Substitutions in a minibinder against a bacterial DUF3140 domain-containing protein

The target was a bacterial DUF3140 domain-containing protein.

Target sequence: MFSKERLHNELLNATNMNAVELRAWLRTDIAPITVANYKDAPSLDLSNKLLRILMKTTDELTRTDCLIIQSVLQRIKYLKANRSRDSFLRLDWENSLRNLGYDLKKTTSGIQKTKTYF

Starting minibinder: SLLDQVKALRTATLAAISAGGEAGAALYTDTDEERKFKAKIKYLKLAVSSVFDDLEAEVAEMEQ

In silico complex, binder last:
Amino acid sequence: MFSKERLHNELLNATNMNAVELRAWLRTDIAPITVANYKDAPSLDLSNKLLRILMKTTDELTRTDCLIIQSVLQRIKYLKANRSRDSFLRLDWENSLRNLGYDLKKTTSGIQKTKTYF
Amino acid sequence: SLLDQVKALRTATLAAISAGGEAGAALYTDTDEERKFKAKIKYLKLAVSSVFDDLEAEVAEMEQ
């Protein structure tokens, strides 16, 4: 349906973390804690597949990669539409998006982006 | 005031979590497992702080 070029561009527009940033995040202990705590969090397997895709050019994308991109885009849309109203789960919701390459703190200011990591 | 009481409860709650975290961390002999435990404690403190942020905002609004 969509070309590889369109899907790749949609992914790059829906994420704001590059491969280096996502890799660093996924190596923290917080990424797996998020998956354990939040039922809507994507699996780390999906996150690692996304990381590999972010290191590829459009020409390198396989058909399987395109299906993964569609899954990631769909999950990002779902999470954005379903922000948790529970104050206890708010960090989990934010970090579920980080597991998919979207850091909400980057959209406000660089000054605040390190507040939730430690 | 009620807000002052909520802020005091926040401080006491986070201090209790920290004390339990330090006691729990001292039981580990494996440094990787200790690190992971400490990360869980830090995460818990942040989640609790989010609850108190909202509660304090609601109480502050009520006292206006």

All structures and effects on binding here are a prediction model's presumably reasonable guesses, and none was measured.

The first candidate was L44Q/V48I, on the binder's second helix, where L44 rested against target F88 and V48 only grazed it. It came out far behind the parent sequence in the prediction. The model could not place it reliably, leaving no new contacts to read, but polar glutamine probably suited the aromatic ring less well than leucine.

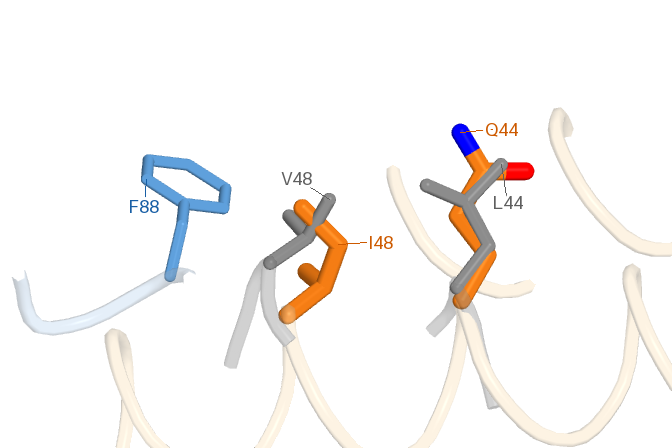
L44Q/V48I beside target F88, with old side chains gray, new ones orange and target residues blue. Throughout, dashed lines are the polar contacts of just the one model drawn; some don't hold up in repeat predictions, and the text doesn't count them.

Y43I/V51L changed the same helix. Y43 lay against target I30, I33, L91 and D92 and hydrogen bonded to D92, while V51 touched target S87 and F88. Computed binding went down sharply, with no dependable pose. Isoleucine lacks tyrosine's reach and hydroxyl, a plausible cause, though V51L may have contributed.

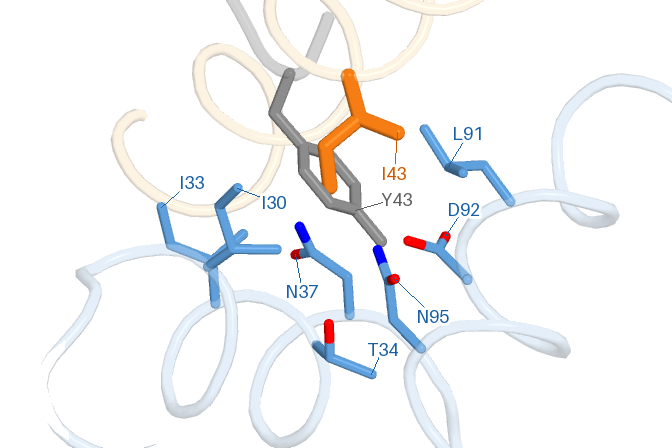
Y43I among target I30, I33, L91 and D92.

In R35Q/K36R, the old arginine formed a salt bridge with target D29, which the lysine only brushed. This candidate was predicted to bind far worse. Its placement was uncertain, but glutamine cannot supply the charge pairing, and an arginine next door apparently did not compensate.

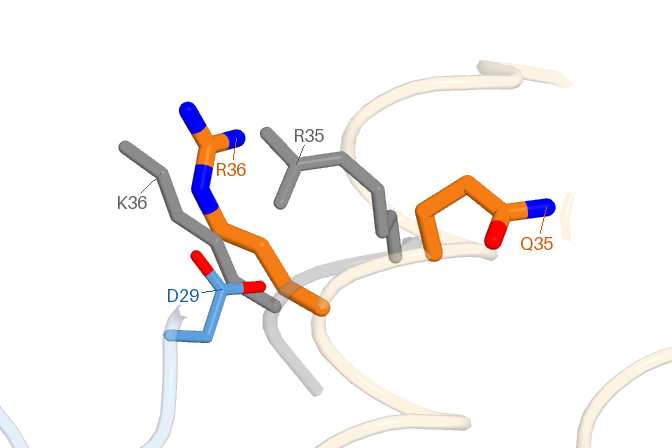
R35Q/K36R near target D29.

Y43F/S50N removed the hydroxyl that bonded to target D92 and replaced a serine that bonded to the backbone of target S87. Predicted affinity was much lower, and the complex was poorly defined. The ring alone may have been insufficient at position 43, although the asparagine could also have been responsible.

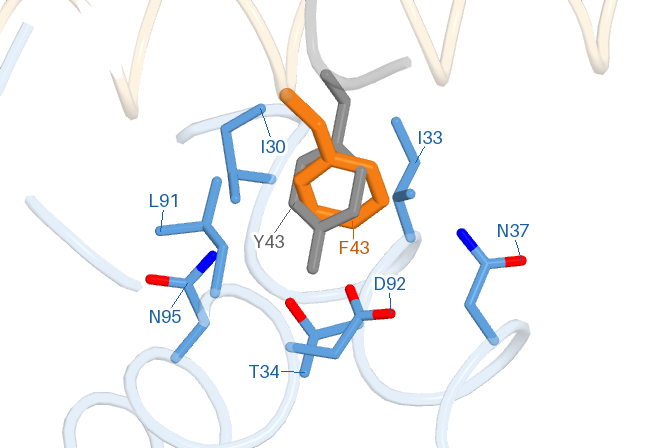
Y43F with target I30, I33, L91, D92 and N95.

Next, Y43L/A47I replaced that tyrosine along with an alanine that sat against target F88. The pair fell far behind in the prediction and gave no trustworthy contacts. Leucine kept the hydrophobic character but could not hydrogen bond, a likely cost that could not be separated from the effect of isoleucine.

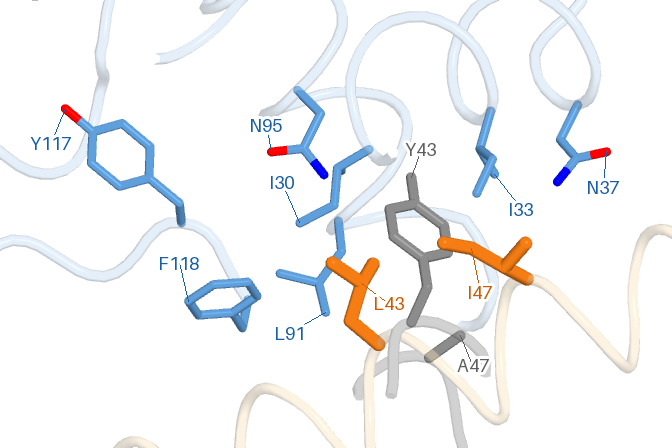
Y43L/A47I with target I30, I33, L91 and F118.

Y43K/V51L put a charge where the tyrosine met target I30, I33 and L91, and enlarged the valine beside target S87 and F88. Computed binding dropped steeply. No reliable arrangement emerged, though a flexible lysine seemed a poor replacement for a broad ring among hydrophobic side chains.

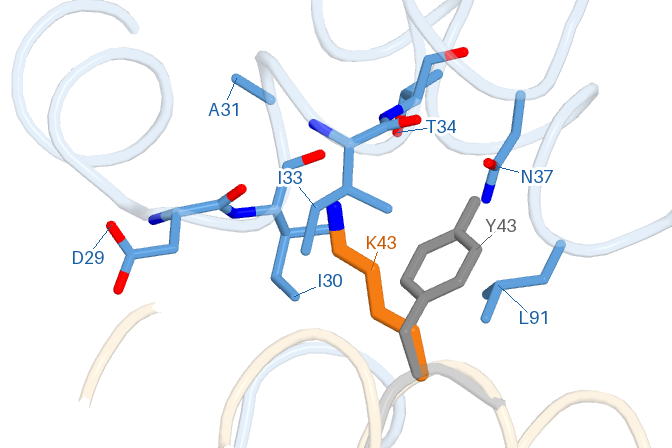
Y43K laid onto the parent's pose, near target I30, I33 and L91.

R35H/V51L combined the same valine substitution with a change to the arginine paired with target D29. This candidate was predicted to bind much worse and could not be positioned with confidence. Mostly neutral histidine probably weakened the charge pairing, but V51L was never tested alone, so its share remained unknown.

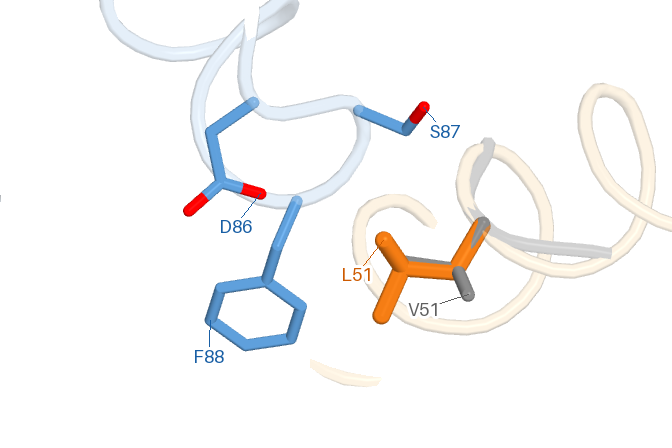
V51L overlaid on the parent's pose beside target D86, S87 and F88.

L44V/D54S shortened the leucine against target F88 and replaced an aspartate that hydrogen bonded to target S87 and formed a salt bridge with target R90. Predicted affinity was far lower. Without a credible pose, reduced hydrophobic reach and the missing charge were only likely explanations.

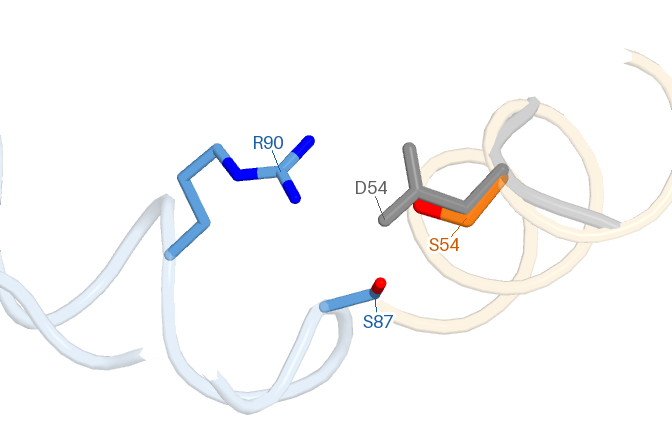
D54S laid onto the parent's pose near target S87 and R90.

With Y43T/D54Q, both the tyrosine bonded to target D92 and the aspartate paired with target R90 changed. Computed binding went down a long way, leaving the geometry unresolved. Threonine was presumably too short to stand in for the ring, and glutamine offered the arginine no negative charge.

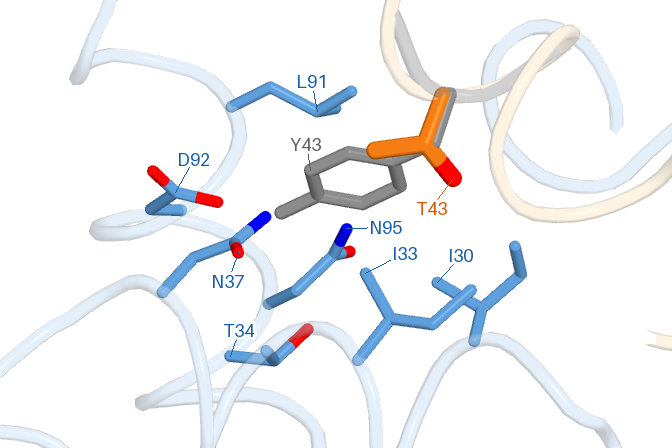
Y43T superimposed on the parent's pose among target I30, I33, L91 and D92.

A39M/D54H enlarged an alanine touching target D29 and exchanged the aspartate beside target S87 and R90. The prediction put it far behind the parent sequence, with no settled placement. Losing the salt bridge could explain this, as could crowding by methionine.

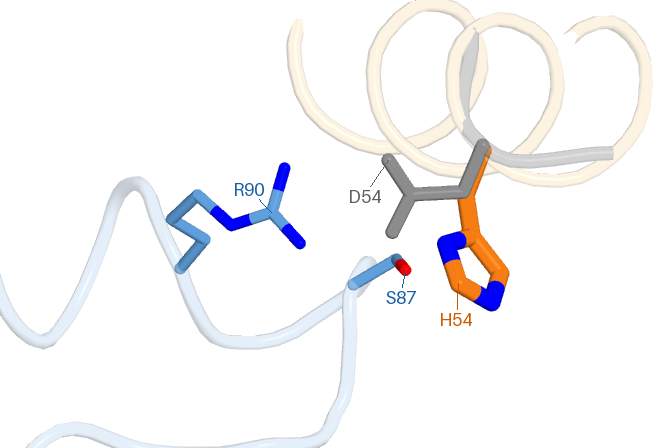
D54H overlaid on the parent's pose with target S87 and R90.

K42G/D54T removed a lysine side chain lying against target F118 and again replaced the partner of target R90. It was predicted to bind worse, and its contacts could not be trusted. Glycine may have loosened the helix, while threonine, like the other replacements for D54, lacked a negative charge.

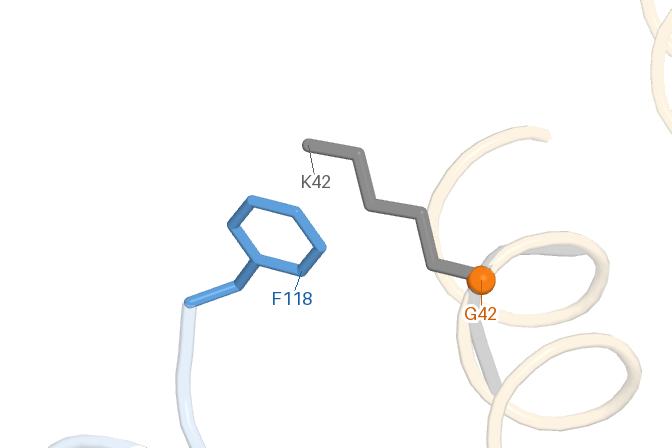
K42G laid onto the parent's pose beside target F118.

In K42R/A47G, the original residues touched target F118 and F88, respectively. Predicted affinity was much lower. The pose was uncertain, but since arginine preserved the charge, the likelier cause was glycine, which offers less packing surface and favors helices less than alanine.

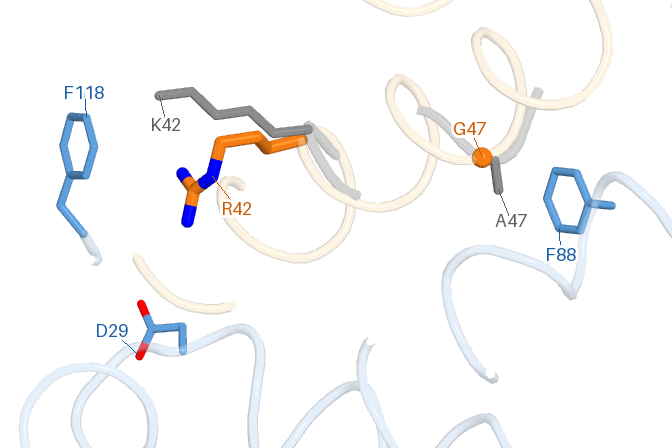
K42R/A47G with target D29, F88 and F118.

R35M/K36R returned to the salt bridge with target D29 and the lysine that skimmed the same residue. Computed binding fell heavily, with no convincing pose. Methionine, like glutamine and histidine, may have lacked the charge needed at position 35, though K36R was never isolated.

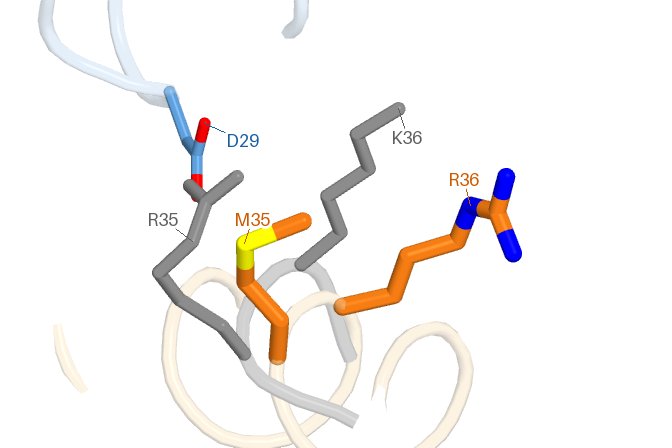
R35M/K36R beside target D29.

K40W/Y43S replaced a lysine resting on target I33 and the tyrosine spanning target I30, I33, L91 and D92. It came out far behind in the prediction. No contacts could be assigned, but serine probably left a gap that a tryptophan one turn away could not fill.

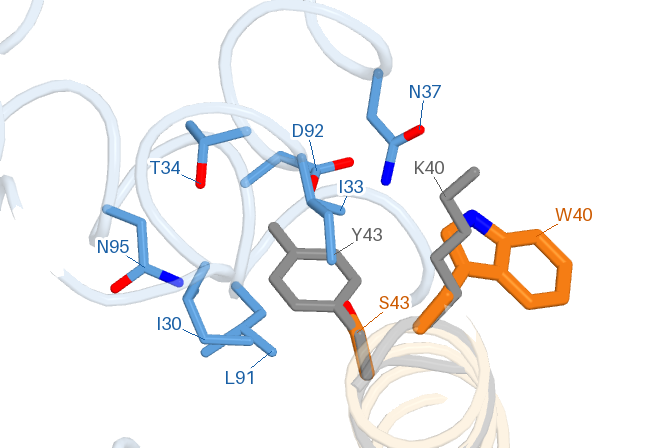
K40W/Y43S superimposed on the parent's pose near target I30, I33, L91 and D92.

T31A/A47K changed a threonine with no consistent target contact and the alanine against target F88. This candidate was predicted to bind far better, and it became the parent sequence. K47 lay along target F88, L91 and D92 and formed a salt bridge with D92. Elsewhere, binder Y43 gained a hydrogen bond to target N95, and binder K42 lost contact with target F118.

Lysine plausibly suited this spot because its hydrocarbon stem could cover hydrophobic surface while its charged tip reached the aspartate, a combination neither isoleucine nor glycine offered. Binder A31 still made no lasting contact, but an indirect contribution could not be excluded.

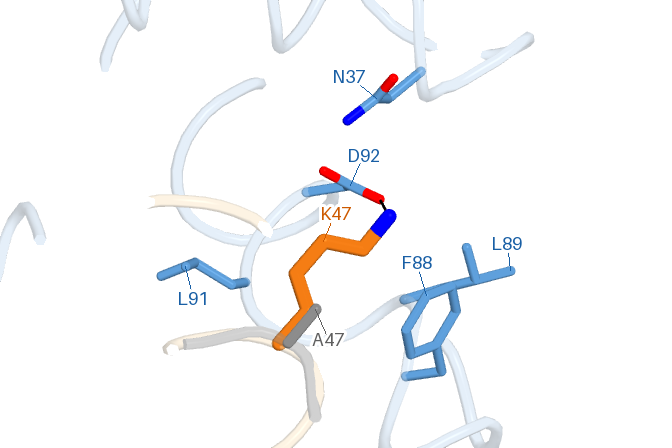
A47K among target F88, L91 and D92.

On that background came Q5K/S50V. Q5, in the first helix, had no regular contact with the target, and S50 now only grazed target S87. Computed binding went up, and both substitutions were kept. V50 nestled against target S87, R90 and L91, while K5 found no stable partner. Binder Y43 gained a hydrogen bond to the backbone of target L91, and binder L46 lost its contact with that leucine. Added packing by valine seemed the likeliest reason, although the two substitutions were not tested separately.

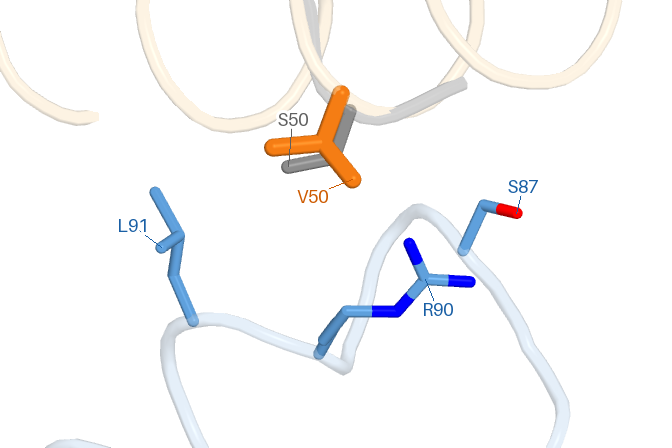
S50V beside target S87, R90 and L91.

The best design overall carried Q5K/T31A/A47K/S50V. It had a confidently modelled interface and a far higher predicted affinity than the start.

Final sequence: SLLDKVKALRTATLAAISAGGEAGAALYTDADEERKFKAKIKYLKLKVSVVFDDLEAEVAEMEQ

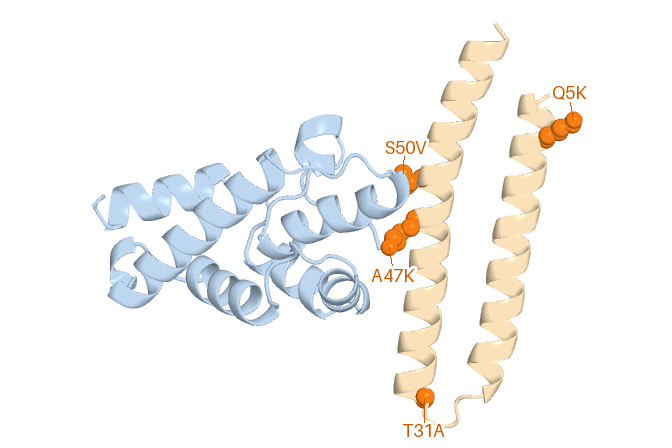
The final complex, with the target pale blue, the binder pale orange and side chains differing from the start as orange spheres.

For this target, the predictions favored a binder helix with a hydrophobic face and well-placed charges. Tyrosine at position 43 was central, with its ring against target I30, I33 and L91 and hydrogen bonds to L91, D92 and N95. The favored design also had lysine at 47 reaching across target F88 and L91 to D92, valine at 50 against target S87, R90 and L91, and hydrophobic L44 and V51 around target F88. At one end, binder R35 paired with target D29, with binder A39 and K40 packed nearby. At the other, binder D54 paired with target R90.

The predictions disfavored candidates that replaced the tyrosine, removed either end charge, made position 44 smaller or polar, or put glycine in the helix. Since every substitution came with a partner, these preferences remained inferences about the individual positions.